Client: What surface does the binder cover on this target, elongation factor Tu from Neisseria elongata?

Target: MQCHIVWDKTWFAGKGRPCPNPVACTLYTQLHLPDGGWSVVPEFSDTPPALPSGESMAEKVYFLVESVPHELLQPGFAFNFMSGGHTVGRCTVIAPSHSG

Starting binder: SKKLEKRIEELVEEILRIAKRVPSLSSVADSIKSALKSLKENGKFSVKFKIKRKGKTKTHEFAPKPGKDIASAIVDVLEQIKDLLEDVEEEEQ

In silico complex, binder last:
Amino acid sequence: MQCHIVWDKTWFAGKGRPCPNPVACTLYTQLHLPDGGWSVVPEFSDTPPALPSGESMAEKVYFLVESVPHELLQPGFAFNFMSGGHTVGRCTVIAPSHSG
Amino acid sequence: SKKLEKRIEELVEEILRIAKRVPSLSSVADSIKSALKSLKENGKFSVKFKIKRKGKTKTHEFAPKPGKDIASAIVDVLEQIKDLLEDVEEEEQ
């Protein structure tokens, strides 16, 4: 599964920073639900697709812990990209395209 | 590397200081110590702890991506933990 991320431009502007543009790396975030949080990782290609500023595409997204229902990662599932306890973006799981 | 090991030590010290001064984070210190022991003994790092937020107890689980870059992944996880604990501390003050 791929993951489309829309970064919170207002939050990053408040920090005096541009929105992330990850390339050839792994980021760490958590899925936050009412009962807790679980590590989830988006992985980024060394050749990510060209997207508007403030958007990114992770070529893979997955959970690192077994206690979460892994079947949640289906096309259309959306969750907040967390930095600690702050929402800094919105993630949407998507199916791989024909290009990939 | 010695740079990543030093950073891990710094982050652990910062996390333990926050956990000591914030009562709702009382389980964090034991969880961090257990994760470090498991890393040393088994080569696996995982952190699971409970925190109280808005009158509810929430369980957080953290794990790094396994592989060759495990030290860098542990730093990233510890930074996420520290940021979460700082937000809990700020919320309580």

Consultant: It covers an exposed strand edge and neighbouring loops. The binder's second strand pairs with target D35, G37 and S39, while its third helix lies across target Y28 and G84 to H86. All structures and binding effects here are computed, not observed. Each round is compared with the reference, the best design so far.

Client: The first round makes V77R and D83E in that helix. V77 rests against target Y28, and D83 only grazes target S83 to G85.

Consultant: Computed binding drops sharply, with no reliable pose. A long, charged arginine may fit poorly where valine meets the ring, though either edit could be responsible.

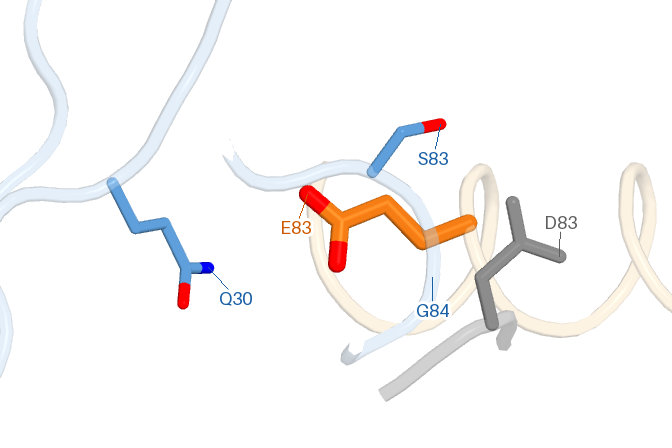
D83E near target Q30, S83 and G84, with old side chains gray, new ones orange and target residues blue. Throughout, dashed lines are the polar contacts of just the one model drawn; only those that persist from model to model count as bonds in the text.

Client: What about F62L, V77I and L84H? The old residues touch target Q30, Y28 and G84, respectively.

Consultant: The variant scores far below the reference and cannot be placed with confidence. Three contact residues change together, so the cause is unclear.

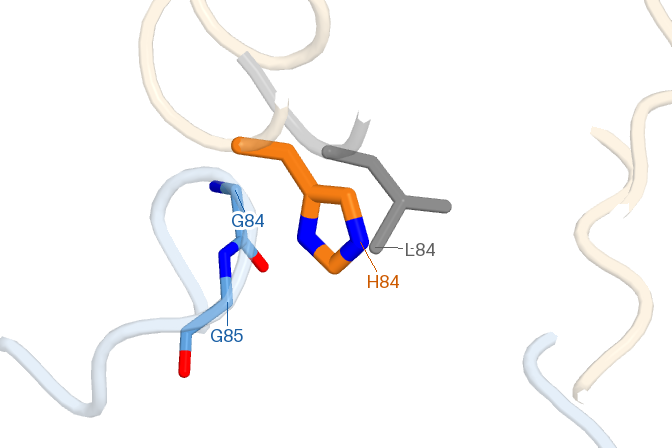
L84H beside target G84 and G85.

Client: Next come Q80E and L84V. Q80 lies against target Y28 and hydrogen-bonds to the target G84 backbone; L84 covers that glycine.

Consultant: This is a much poorer predicted binder, without a dependable pose. Glutamate lacks glutamine's hydrogen-bond donor, and valine has less reach than leucine; either could matter.

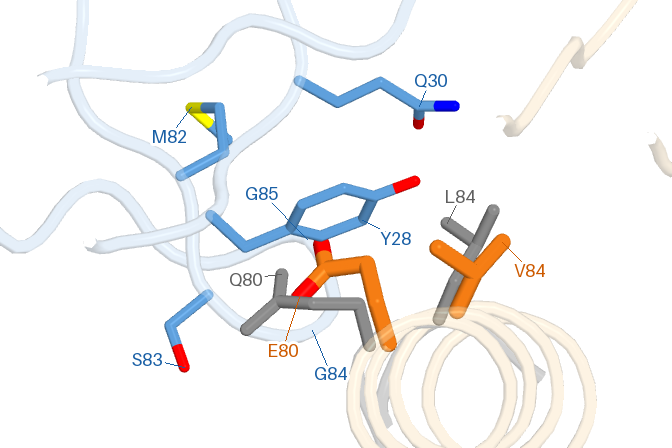
Q80E and L84V with target Y28, Q30 and G84.

Client: And E5R, H60F and A73G? Only H60 has steady contacts, hydrogen-bonding to target Q30 and touching target H32 and G37.

Consultant: Computed binding goes up, and all three edits enter the reference. F60 gives up the hydrogen bond but covers target H32, G36 and G37, and binder E61 gains contact with target V65. Glycines leave backbone exposed, which plausibly suits a flat, nonpolar ring, though F60 is not tested alone.

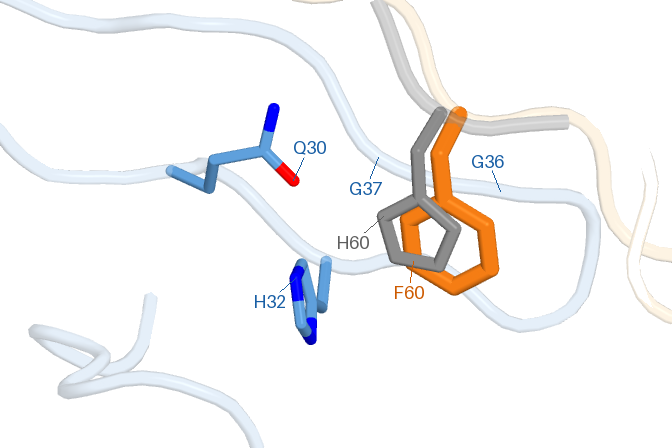
H60F with target Q30, H32, G36 and G37.

Client: Then P64G and L84Y. P64 brushes target Y28 and L64, and L84 sits on target G84.

Consultant: The pair scores far below the reference. Y84 finds no steady contact, and although binder K65 gains a salt bridge to target E43, binder E61 and A63 lose backbone hydrogen bonds. Tyrosine may be too bulky, or glycine may loosen the strand.

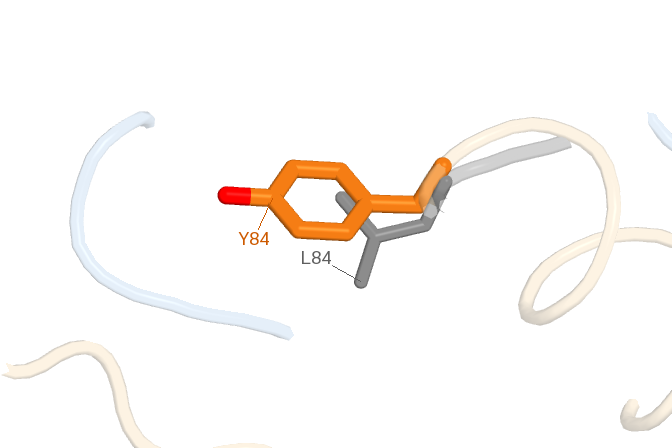
L84Y, with the old binder laid onto the new pose and no target residue close enough to draw.

Client: How do D76L and V77W fare? Both old residues lean on target Y28.

Consultant: Computed binding falls steeply, and no trustworthy pose emerges. Tryptophan may overfill the space beside the tyrosine, but its effect cannot be separated from leucine's.

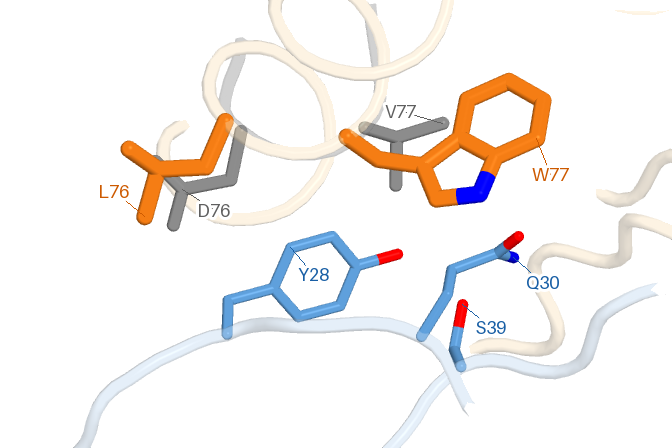
D76L and V77W near target Y28, Q30 and S39, with the variant laid onto the earlier design's pose.

Client: Now K33R and F62L. K33 has no steady target contact, while F62 touches target Q30.

Consultant: That makes a far poorer predicted binder. L62 shifts to target W38 and S39, and binder Q80 gains a hydrogen bond to target Q30. Binder E61 and A63 lose their backbone bonds to target Q30 and Y28, which may contribute.

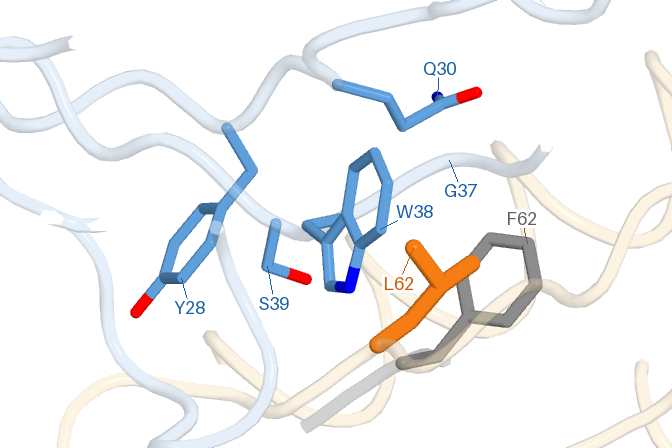
F62L among target Q30, W38 and S39.

Client: Suppose F62L comes with D87T instead. F62 touches target Q30, and D87 hydrogen-bonds to target G85 and H86.

Consultant: This scores above the reference, and both edits are kept. L62 again meets target W38 and S39, perhaps making room for Q80 to bond with target Q30. T87 keeps the bond to target H86. Unlike the previous round, A63 does not lose its bond to target Y28, but the contacts do not fully explain the reversal.

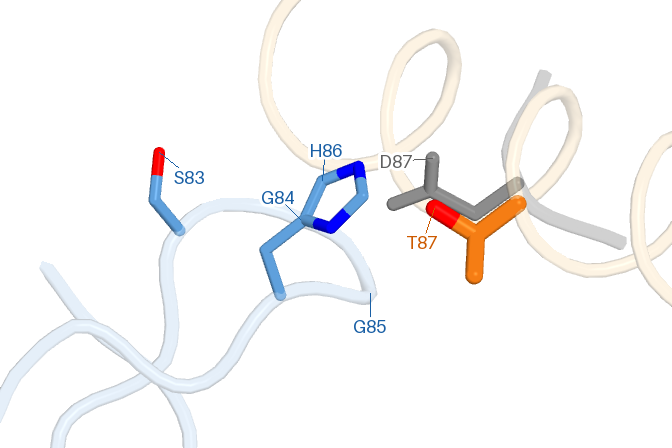
D87T beside target G85 and H86.

Client: What of L62F and Q80D? L62 touches target W38 and S39. Q80 touches target Y28 and S83 and hydrogen-bonds to target Q30 and G84.

Consultant: Computed binding goes down a long way. F62 returns to target Q30, while D80 keeps the bond to target G84 but loses the one to Q30. Aspartate is probably too short to span both, though the restored ring may share the blame.

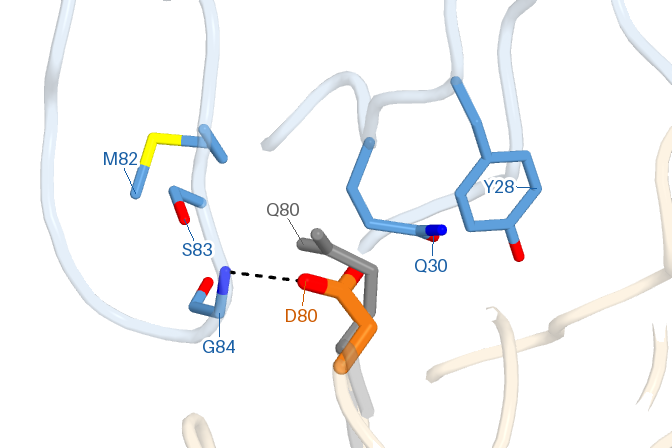
Q80D with target Y28, Q30 and G84.

Client: Next are P64V and D76V. P64 skims target L64, and D76 now only skims target Y28.

Consultant: The result is a better predicted binder, and both edits carry forward. Both valines press against target Y28. Binder K65 gains a backbone bond to that tyrosine and a salt bridge to target E43, while A63 loses its bond to the tyrosine. Compact nonpolar groups around the ring are a likely benefit, since the K65 contacts also appear in poorer variants.

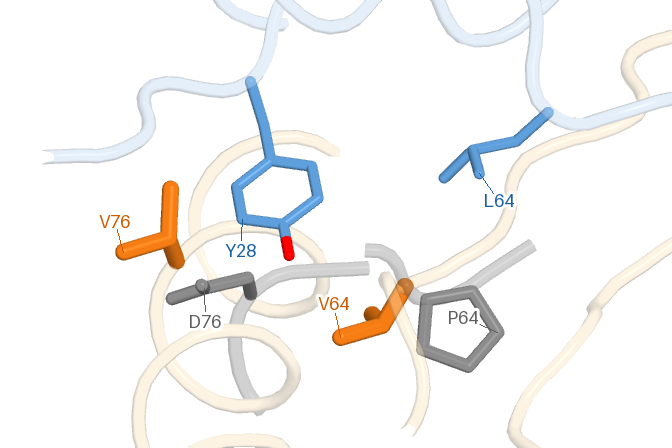
P64V and D76V with target Y28 and L64.

Client: And T59Y with V64I? T59 pairs through its backbone with target D35 and G37, and V64 touches target Y28.

Consultant: They score below the reference. Y59 keeps the pairing and I64 still meets target Y28, but binder V76 loses its contact there. Isoleucine's extra carbon may crowd the arrangement.

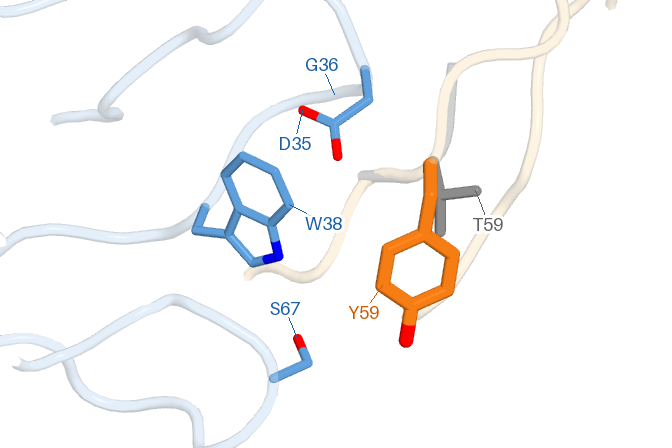
T59Y near target D35, G36 and W38.

Client: Consider K58H and D83E. K58 rests on target D35, and D83 now hydrogen-bonds to target H86 and the G85 backbone.

Consultant: Computed binding is much lower. H58 adds a bond to the target P34 backbone, but E83 loses both of aspartate's bonds. The longer acid probably overshoots, and losing lysine's charge beside target D35 may also cost.

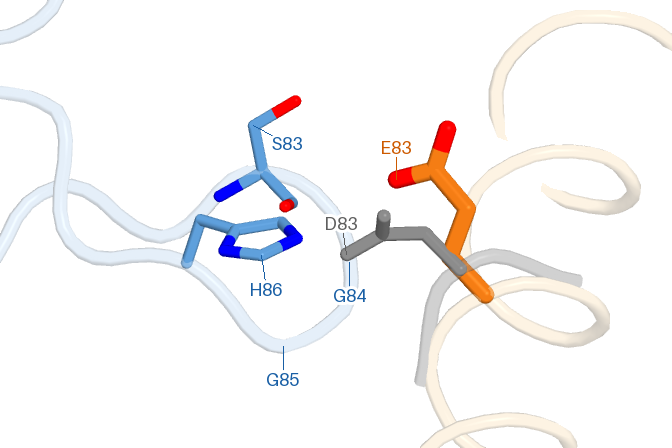
D83E beside target S83 to H86.

Client: What about A63W, G73D and D83N? A63 bonds through its backbone to target S39 and touches target L64. G73 grazes target Y28, and D83 holds target G85 and H86.

Consultant: The trio scores far below the reference, and its placement is uncertain. Added bulk on the strand, a charge near the tyrosine and a neutralised aspartate are all possible causes.

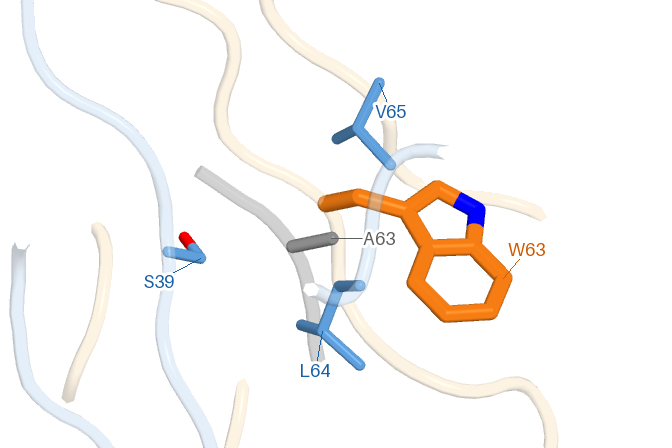
A63W near target S39, L64 and V65.

Client: And A63W with D83E, from those same contacts?

Consultant: It is a much poorer predicted binder. W63 keeps alanine's contacts and adds target V65, while E83 bonds to target S83 in place of G85 and H86. Losing that loop grip may matter, though tryptophan is not cleared.

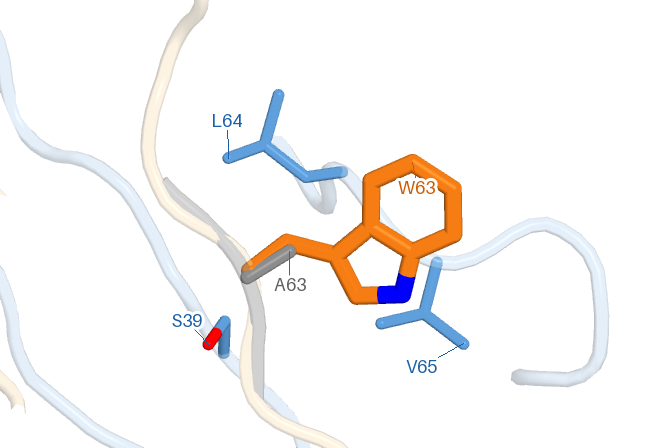
A63W against target S39, L64 and V65.

Client: Then S24A and T57E. S24 has no steady target contact, and T57 just brushes target D35.

Consultant: Computed binding is essentially unchanged, so the reference stays. Neither residue gains a contact, which fits positions outside the main interface.

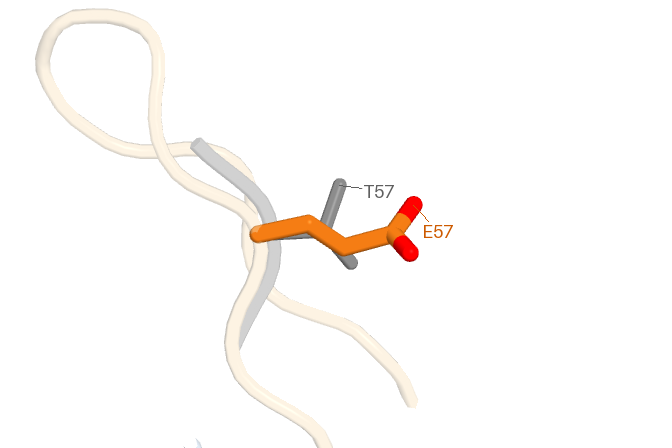
T57E, with no target residue close enough to draw.

Client: How about F60Q and L84R? F60 covers target H32, G36 and G37, and L84 covers target G84.

Consultant: Computed binding goes down. R84 still reaches target G84, but Q60 scarcely meets the ring's former partners. That suggests the patch prefers a broad, flat side chain, although arginine may contribute.

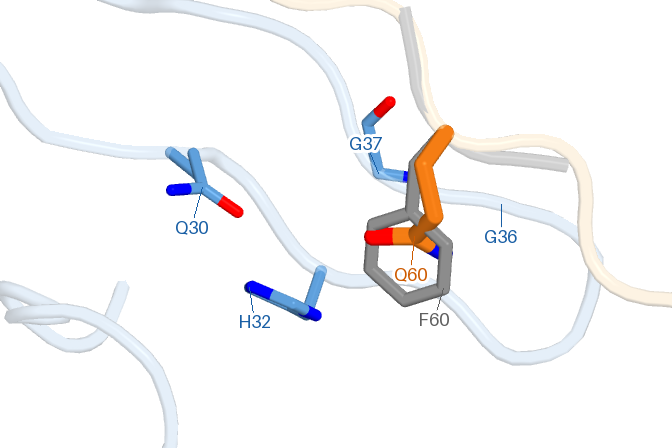
F60Q with target H32, G36 and G37.

Client: Now A63F and Q80G. A63 contacts target S39 and L64; Q80 bonds to target Q30 and the Y28 backbone and touches target S83.

Consultant: The pair scores far below the reference, with no credible pose. Glycine removes a bonding side chain and can weaken a helix, while phenylalanine may crowd the strand.

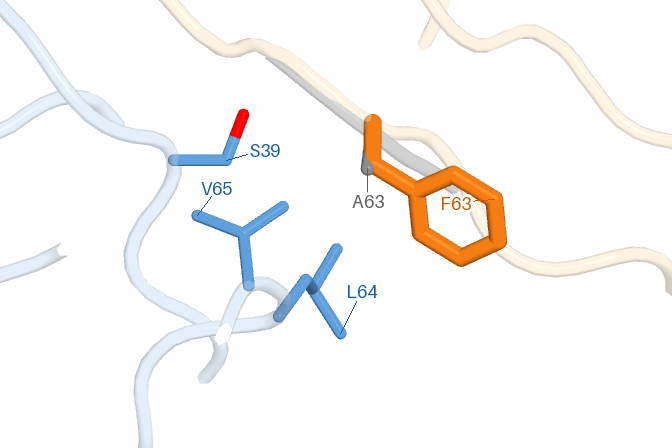
A63F near target S39, L64 and V65.

Client: And F60Y, K65R and V76A? F60 covers target H32, G36 and G37. K65 bonds to target Y28 and E43, and V76 touches target Y28.

Consultant: This is a poorer predicted binder. R65 keeps lysine's bonds and adds one to target T26, but Y60 loses target H32 and A76 hardly reaches target Y28. The lost packing probably outweighs the new bond.

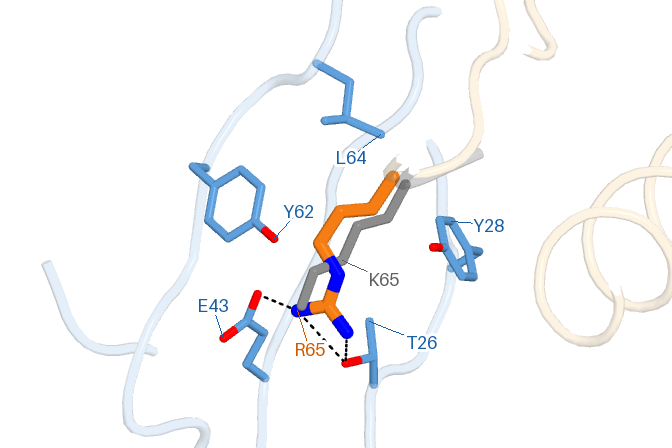
K65R with target T26, Y28 and E43.

Client: Which design is best overall, and what does this target want?

Consultant: The best carries E5R, H60F, F62L, P64V, A73G, D76V and D87T. It scores far above the start, with a confidently predicted interface.

Final binder: SKKLRKRIEELVEEILRIAKRVPSLSSVADSIKSALKSLKENGKFSVKFKIKRKGKTKTFELAVKPGKDIASGIVVVLEQIKDLLETVEEEEQ

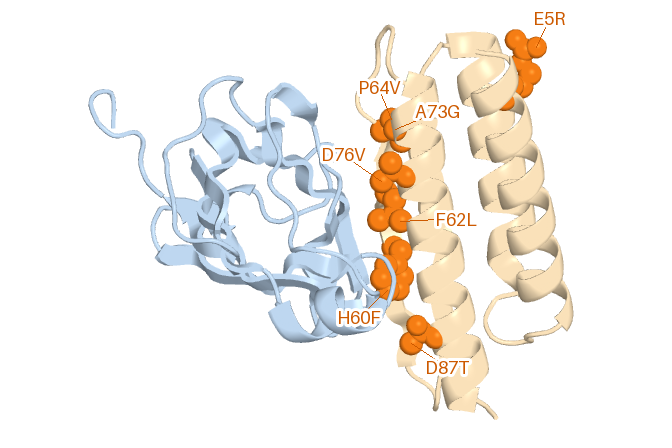
The whole final complex, with the target pale blue, the binder pale orange and side chains that differ from the start as orange spheres.

Consultant: The predictions favor backbone pairing from binder T59, E61 and A63 to target D35, G37 and S39. Along that strand, they favor phenylalanine at 60 over the target's glycines, a small residue at 63 and, depending on accompanying edits, leucine at 62 against target W38. Just beyond, binder K65 supplies a positive charge for target E43.

Target Y28 appears to want compact nonpolar neighbours: valines at binder 64, 76 and 77. On the helix, the predictions favor glutamine at 80 bridging target Y28 and Q30, aspartate at 83 for target G85 and H86, and leucine at 84 over target G84.

They disfavor large rings at binder 63, replacing V77, Q80 or L84, and lengthening or neutralising D83. Since every round combines edits, these preferences remain inferences.